The site posed a problem of mixed chemistry: a helix carrying both hydrophobic and charged side chains, most of the latter acidic, lay beside a strand with backbone groups available for hydrogen bonding. The target was a HicB-like antitoxin domain-containing protein from Candidatus Vogelbacteria, and the binder was an antibody Fv. All structures and binding outcomes here were computed, and none came from an assay.

Target sequence: MKLKQKIYNYTAIFEPDMERGGYVVKVPALPGCVTQGDNLDDAQMNAREAIELYVEYMKDAKKQIPIEHRGRVIIDIPVAV

Starting design, numbered sequentially along each chain: VH: QVQLVQSGAEVKKPGSSVKVSCKASGGTLNTFVLSWVRQAPGQGLEWMGWIIPFLDRINYAQKFQGRVIITADESSNTAYMELNSLKSEDTAVYYCAKITRDYSPGSTERSAPYILIWGQGTMVTVSS VL: DIVLTQTPLSLPVSLGDQASISCRSSQSLDDDDYDSNLHWYLQKPGQSPKLLIYKVSNRASGVPDRFSGSGSGTDFTLKISRVEAEDLGVYFCSQVSLKRTTTFGAGTKLELK

A model of the two together, with the target as the first chain:
Amino acid sequence: MKLKQKIYNYTAIFEPDMERGGYVVKVPALPGCVTQGDNLDDAQMNAREAIELYVEYMKDAKKQIPIEHRGRVIIDIPVAV
Amino acid sequence: QVQLVQSGAEVKKPGSSVKVSCKASGGTLNTFVLSWVRQAPGQGLEWMGWIIPFLDRINYAQKFQGRVIITADESSNTAYMELNSLKSEDTAVYYCAKITRDYSPGSTERSAPYILIWGQGTMVTVSS
Amino acid sequence: DIVLTQTPLSLPVSLGDQASISCRSSQSLDDDDYDSNLHWYLQKPGQSPKLLIYKVSNRASGVPDRFSGSGSGTDFTLKISRVEAEDLGVYFCSQVSLKRTTTFGAGTKLELK
């Protein structure tokens, strides 16, 4: 019998890896959860695997699962020098 | 794509120790479930333990508890397995292997884990 | 620990034969508390094991459809509909768990008569 699982959503930030190619992925709400992948699809899959491990451990250890605070914004601020 | 590359073969004397390395590429080992498995010549596969470095979680098979030390170094993206007090019956090929889970994009169902990626193996020979 | 018992331990065949390998677990793998399932690996001479079938019946990438897996509970079977030379080697069943241990069957050597 499978129980319905609770859904957690976390922001993942993908940055091009200029040395290795592909992407480095950071998850701000999960300290230490930094992954990498050879392309965007691999990086996303690797990040999901790491996030699942993190959250599953927190649940099993009866620790507080980190809360993702929604409402982030990304703004380009032009400057002239 | 994740790959695991292990250190070279070693010849050891009884009573000594061996430390096998496993370097990952195409992923961040700190977030893996990394398992160690050995195989004596002509024998089956024997699980030794696993590590999840970023969670500081380690699980050793009872047979090796007290003799095996599994570690990881985040800066070098490398894991290590050290086996102490070697005996001739420790002669084997030692593998590192990444445990993973399969999921479909957009799926919320978790599936059972399995070993997908194996290192090439490291032969350790224990002889006098 | 979950014990996996494979039969037979040696399976001599002729090319083109159908082959069948059994794996029995000491405990049901249907129990969700274990978060585990049955997988099959093939190890060819001089190579690392490679994933063949995962979660009972799913073929790994690049595995031909002549390989099929089935079973539930404690009883699992791997079948090869027409053995080819590249299929020779040792087949292992395995269960993997992050809550308990990982175990392997003793292996079945598929070899020519």

Trial 1 combined heavy-chain F54V and S107D. F54 had rested against target C33, A50, L53 and Y54, while the S107 backbone had hydrogen-bonded to target R48. Once these replacements were applied, predicted binding went down sharply. No reliable pose emerged, but valine may have been too small for the ring's place.

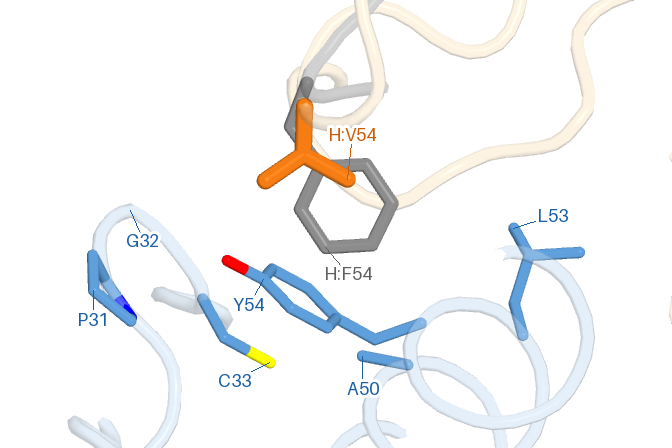
Heavy-chain F54V is shown with the old side chain gray, the new one orange, and target residues including C33, A50, L53 and Y54 blue. Only one of the repeated predictions is pictured each time, with dashes for its possible hydrogen bonds; the text counts only contacts that most of the models share.

Trial 2 tested heavy-chain N30Y and L55F. N30 had only grazed target G32, whereas L55 had lain against target L53, Y54 and Y57. With this pair, the binder was expected to bind less avidly. Its placement was uncertain, so crowding by either new ring was only a possible explanation.

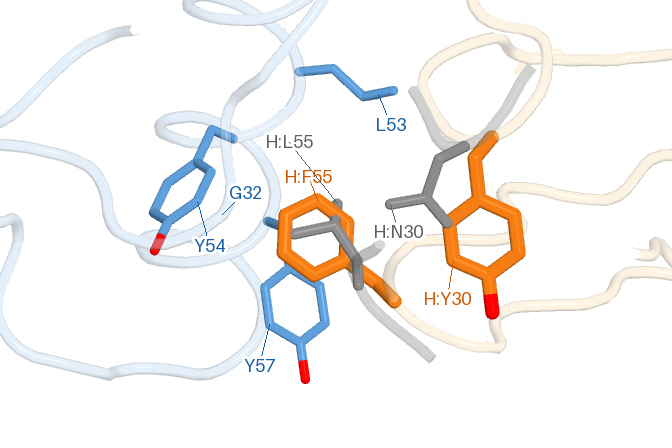
Heavy-chain L55F and N30Y are shown with target G32, L53, Y54 and Y57.

Trial 3 made heavy-chain F54Q and S107G, again changing the ring beside target A50 and the residue whose backbone bonded to target R48. Carrying these, the binder was predicted to bind far worse than the running best, still the starting design. It could not be placed with confidence. A polar amide probably suited the hydrophobic patch poorly, though glycine could also have loosened CDR-H3.

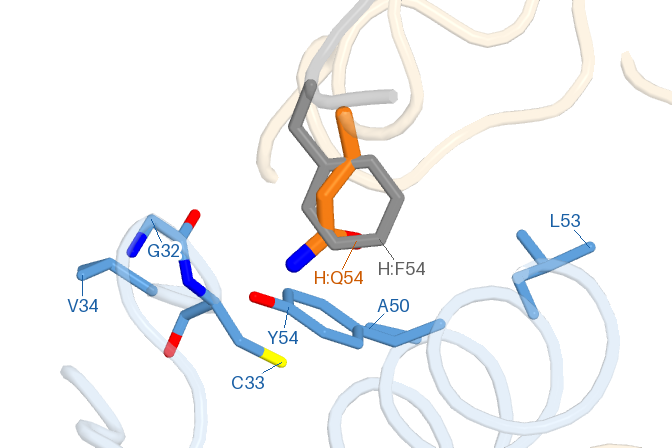
Heavy-chain F54Q is laid onto the earlier design's pose, near target C33, A50, L53 and Y54.

Trial 4 introduced heavy-chain T28R and S104D. T28 had touched target V34 and T35 and bonded to the backbone of target Q36; the S104 backbone had bonded to target R48. When these went in, predicted affinity rose, and both were carried forward. R28 lay along all three strand residues and hydrogen-bonded to Q36, while D104 made no lasting contact. Heavy-chain T31 traded packing for a hydrogen bond with target T35, and heavy-chain G27 lost its bond to Q36. Fuller coverage of the strand may have helped, although neither replacement was tested alone.

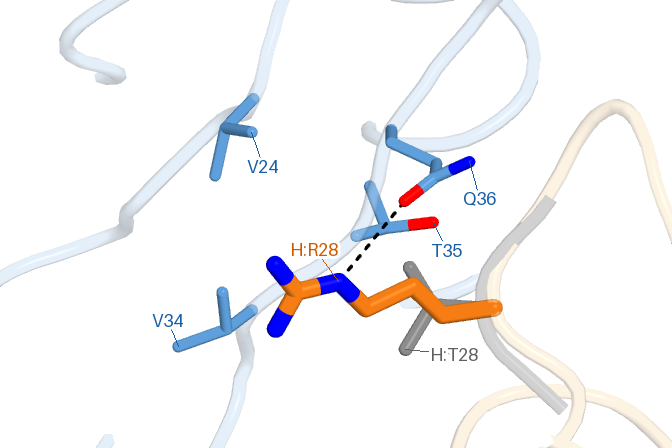
Heavy-chain T28R is shown with target V24, V34, T35 and Q36.

Trial 5 paired heavy-chain R57N and R110F. R57 had leaned on target Y57, and R110 had made a salt bridge to target E56 and a backbone hydrogen bond to target Q5. Once the pair was applied, computed binding stayed about flat, and neither was kept. N57 still touched target Y57, while F110 met target K2, L3, K4 and E56 and bonded backbone to backbone with K2. The new packing may have offset the lost salt bridge.

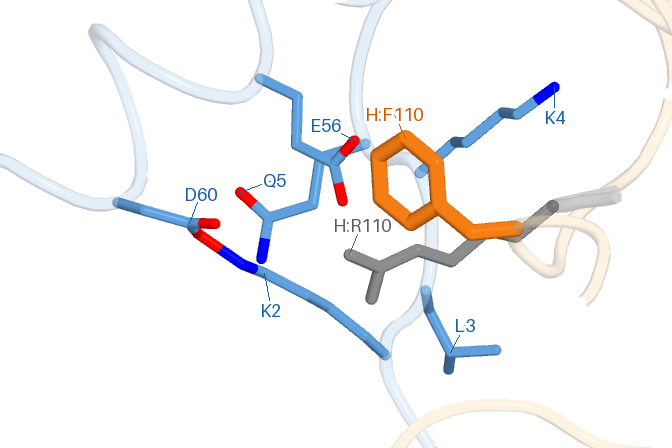
Heavy-chain R110F is shown with target K2, L3, K4, Q5 and E56.

Trial 6 combined heavy-chain T31W and L55M with light-chain D35R. T31 had bonded to target T35 and touched A50, L55 had covered target L53, Y54 and Y57, and D35 had sat near the like charge of target E56. With these, the binder was expected to bind much as before, and the running best stood. In a shifted pose, W31 reached target G32, C33, A50 and Y54 and bonded to the V34 backbone. M55 retained target L53 and Y57, and R35 touched target K2. Heavy-chain F54 left target C33 and A50, suggesting that tryptophan partly took over existing packing.

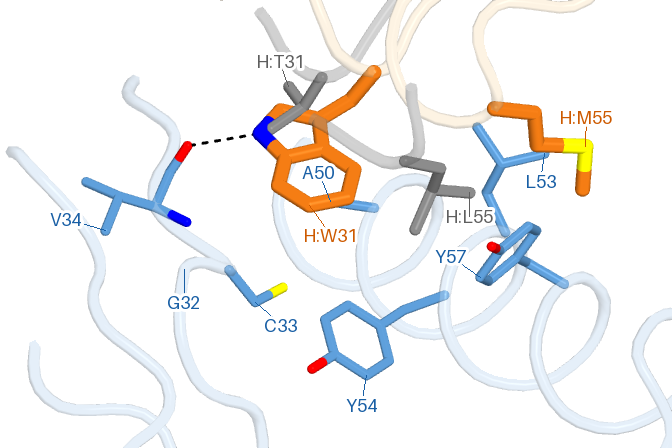
Heavy-chain T31W and L55M are shown with target C33, V34, A50, L53, Y54 and Y57.

Trial 7 tested heavy-chain I52F and light-chain D35L. I52 had contacted target L53, and D35 had lain near target E56. Carrying both, the binder was modelled as binding far worse than the running best. There was no dependable pose; a bulky ring against L53 may have cost more than any relief of charge repulsion gained.

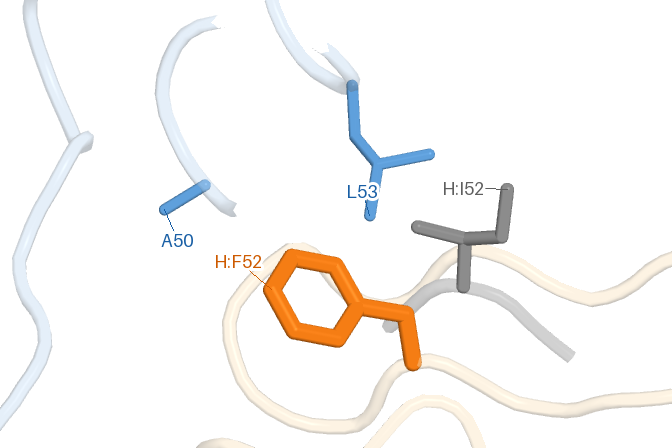
Heavy-chain I52F is shown with target A50 and L53.

Trial 8 made heavy-chain T100G and D104K and light-chain S97N. T100 had hydrogen-bonded to target E49, while the others had no persistent partner. When these went in, predicted affinity held, and none was retained. G100 scarcely reached E49, N97 stayed free of the target, and the backbones of K104 and heavy-chain E109 bonded to target R48. The threonine's bond therefore seemed replaceable.

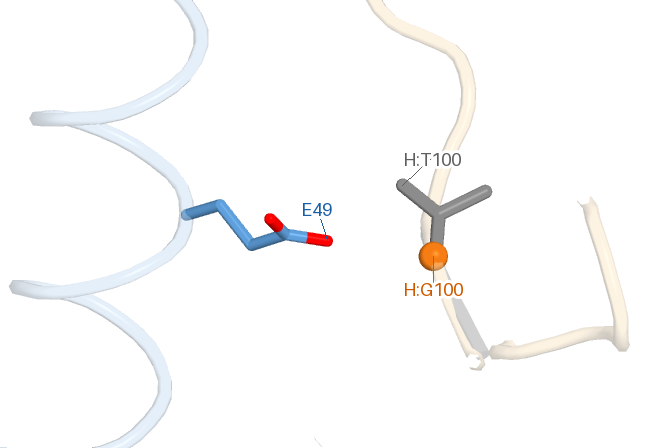
Heavy-chain T100G is shown with target E49.

Trial 9 introduced heavy-chain R28H and R57Y and light-chain T101I. R28 had lain along target V34 to Q36, R57 had touched target Y57, and T101 had no stable contact. Once these were applied, predicted binding went up, making this the running best. H28 kept a hydrogen bond to target Q36, and I101 remained unengaged. Heavy-chain Y57 rested on target Y57 and D60 and hydrogen-bonded to D60. Light-chain R100 gained a salt bridge to target E56, while heavy-chain Q1 lost its bonds to target D38 and D42. Tyrosine plausibly helped by offering a ring and a hydroxyl to neighbouring aromatic and acidic residues, but its share was not isolated.

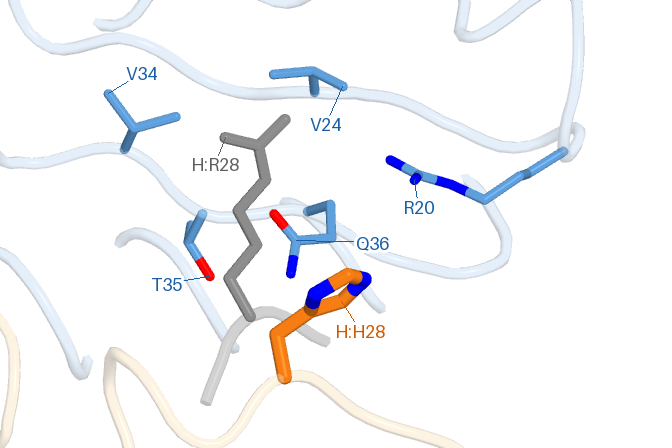
Heavy-chain R28H is shown with target V34, T35 and Q36.

Trial 10 paired heavy-chain L55G and Y57F. The leucine had covered target L53, Y54 and Y57, and the tyrosine had engaged target Y57 and D60. With these, the binder was expected to bind much less avidly. No trustworthy pose was found. Losing the leucine side chain, the hydroxyl that bonded to D60, or both could have been responsible.

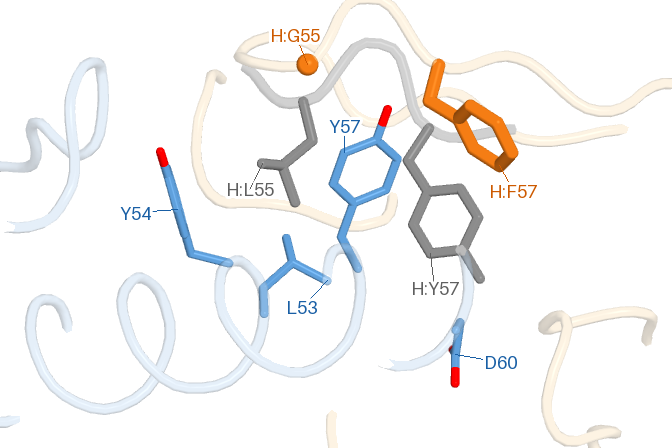
Heavy-chain Y57F and L55G are shown with target L53, Y54, Y57 and D60.

Trial 11 tested heavy-chain Y57D and I99M. The tyrosine had met target Y57 and D60, whereas I99 had only brushed target E49. Carrying these, the binder was predicted to bind far worse than the running best. Its position was unresolved, though an aspartate near D60 could have been repelled.

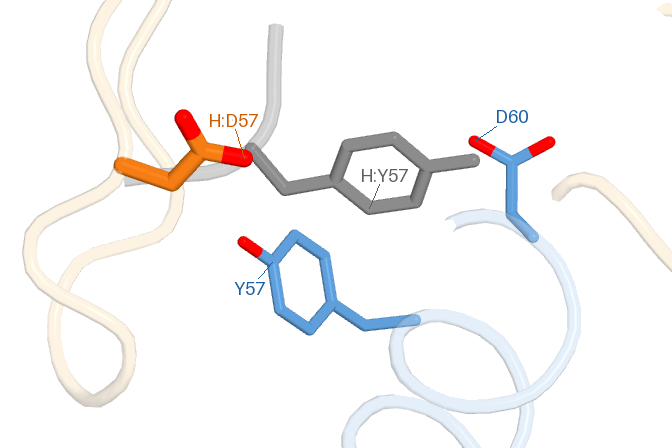
Heavy-chain Y57D is shown with target Y57 and D60.

Trial 12 combined heavy-chain T31A and F54I. Both old residues had touched target A50, and F54 had also met target C33 and Y54. When these went in, computed affinity fell steeply. No convincing pose remained, perhaps because shrinking both side chains left that surface poorly covered.

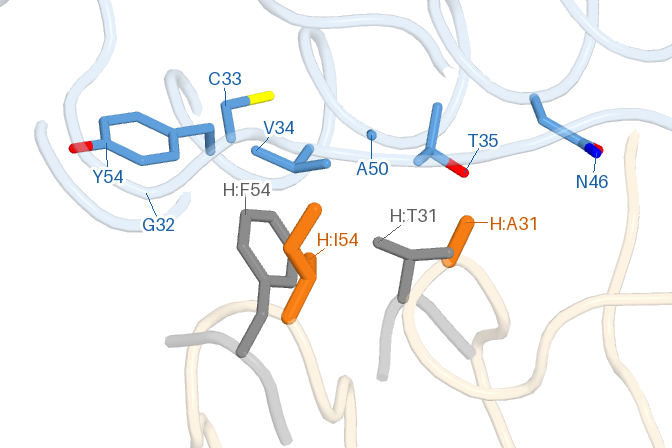
Heavy-chain F54I and T31A are shown with target C33, T35, A50 and Y54.

Trial 13 made heavy-chain T100H and Y103L. T100 had by then only skimmed target E49, while Y103 had lain on target R48, E49 and E52 and hydrogen-bonded to E52. Once these were applied, predicted binding stayed roughly level, and the running best was unchanged. H100 found no regular partner, L103 kept R48 and E49, and heavy-chain P105 reached target Q44. The tyrosine's hydrogen bond appeared dispensable in this setting.

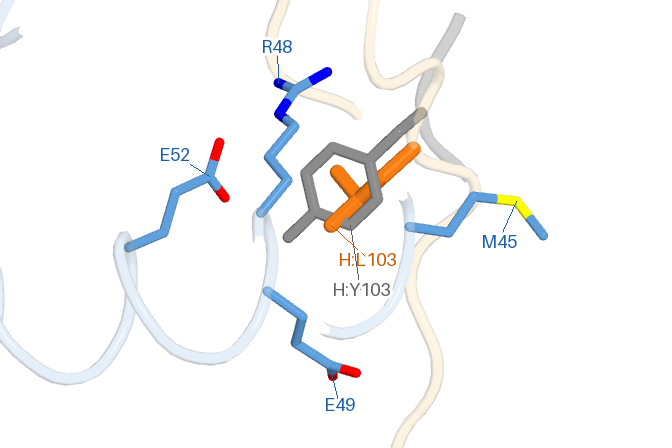
Heavy-chain Y103L is shown with target M45, R48, E49 and E52.

Trial 14 introduced heavy-chain I52V, F54I and Y103S. The old residues had touched, respectively, target L53; C33, A50 and Y54; and R48, E49 and E52. With these, the binder was expected to bind less avidly. The pose moved, putting V52 against target L53 and Y57 and I54 against target C33, A50, L53 and Y54, while S103 merely grazed target Q5. Isoleucine could thus reach the hydrophobic patch, and the cost may have come from a poorer fit there or from lost CDR-H3 packing.

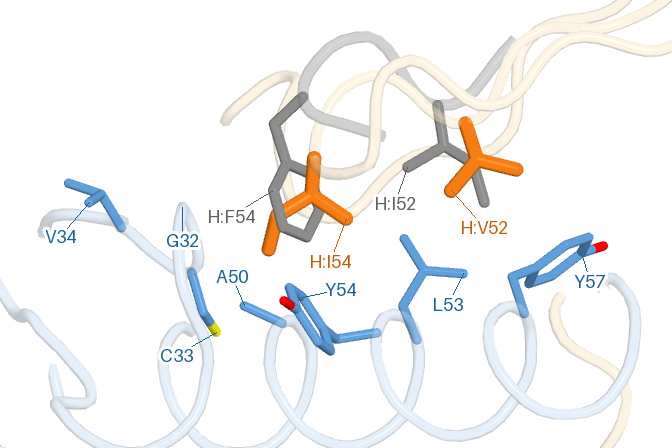
Heavy-chain F54I and I52V are shown with target C33, A50, L53, Y54 and Y57.

Trial 15 paired heavy-chain Y57D and R110Y. The tyrosine had engaged target Y57 and D60, and R110 had formed a salt bridge with target E56. Carrying these, the binder was modelled as binding worse than the running best. D57 touched only target Y57, Y110 lay on target Q5, and heavy-chain Y103 lost target E49 and E52. New bonds from heavy-chain K98 and T100 to E49 apparently did not make up for the losses.

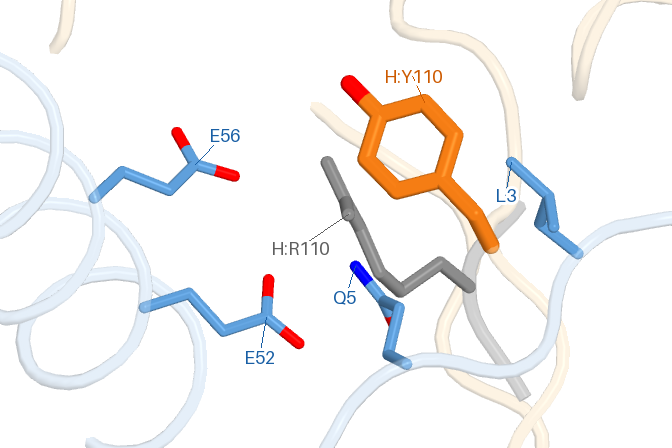
Heavy-chain R110Y is shown with target L3, Q5, E52 and E56.

Trial 16 tested heavy-chain L29F and F32S, at CDR-H1 positions that had made no consistent contact with the target. When these went in, predicted affinity rose, and both were carried forward. Neither new residue engaged the target steadily, but heavy-chain H28 moved its packing from target Q36 to N46, and heavy-chain T31 settled against target T35. Direct contacts did not explain the gain; the loop may have been reshaped.

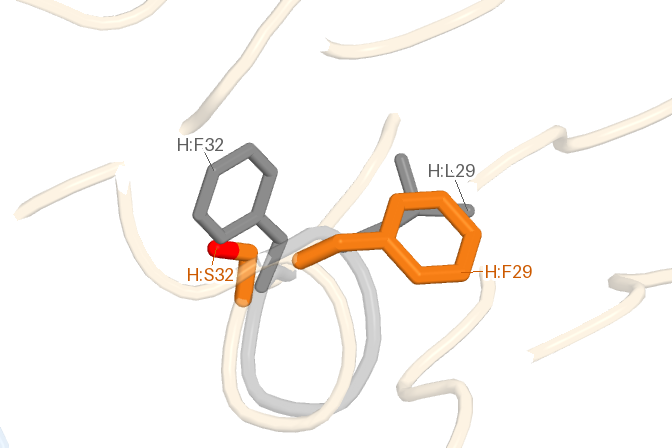
Heavy-chain L29F and F32S are shown, with no target residue close enough to draw.

Trial 17 combined heavy-chain H28F and L55F with light-chain R100D. H28 had hydrogen-bonded to target N46 and E49, L55 had covered target L53, Y54 and Y57, and R100 had paired with target E56. Once these were applied, predicted binding went down sharply. Without a reliable pose, lost hydrogen bonds, crowding and repulsion from E56 all remained possible causes.

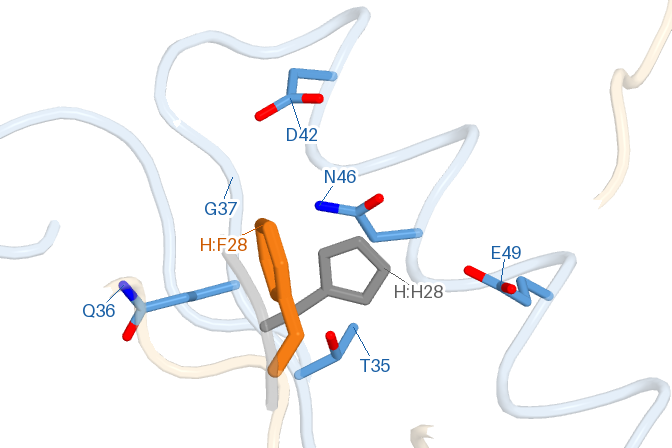
Heavy-chain H28F is shown with target T35, Q36, N46 and E49.

The best design overall came from trial 16. It carried heavy-chain T28H, L29F, F32S, R57Y and S104D with light-chain T101I, had a confidently modelled interface, and was predicted to bind far better than the start.

Final design: VH: QVQLVQSGAEVKKPGSSVKVSCKASGGHFNTSVLSWVRQAPGQGLEWMGWIIPFLDYINYAQKFQGRVIITADESSNTAYMELNSLKSEDTAVYYCAKITRDYDPGSTERSAPYILIWGQGTMVTVSS VL: DIVLTQTPLSLPVSLGDQASISCRSSQSLDDDDYDSNLHWYLQKPGQSPKLLIYKVSNRASGVPDRFSGSGSGTDFTLKISRVEAEDLGVYFCSQVSLKRITTFGAGTKLELK

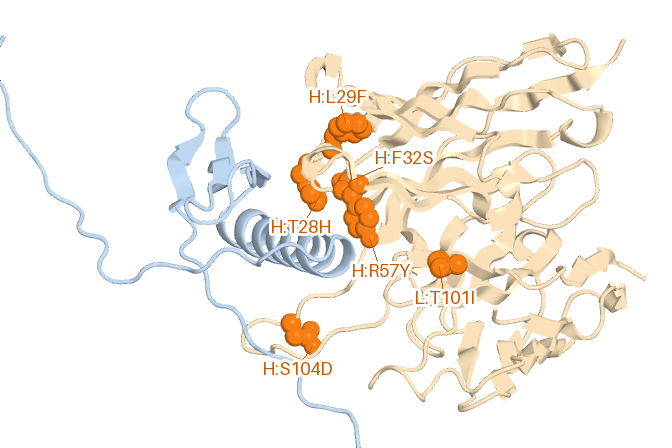
The final complex is shown with the target pale blue, the binder pale orange, and side chains differing from the start as orange spheres.

The predictions favored a hydrophobic centre of heavy-chain I52, F54 and L55 over target C33, A50, L53, Y54 and Y57. Around it they favored a ring with a hydroxyl at heavy-chain 57 for target D60, and hydrogen-bonding side chains at heavy-chain 28 and 31 for target N46, E49 and T35, with heavy-chain F29 and S32 alongside. Basic residues met the acidic rim: heavy-chain R101 at target E52, heavy-chain R110 and light-chain R100 at target E56, and light-chain K99 at target D60. Heavy-chain 100 and 104 appeared more permissive.

Because replacements always came in groups, the warnings were inferences too. The predictions disfavored designs with a smaller or polar residue at heavy-chain 54, phenylalanine at heavy-chain 52 or 55, glycine at heavy-chain 55, or aspartate facing target E56 or D60.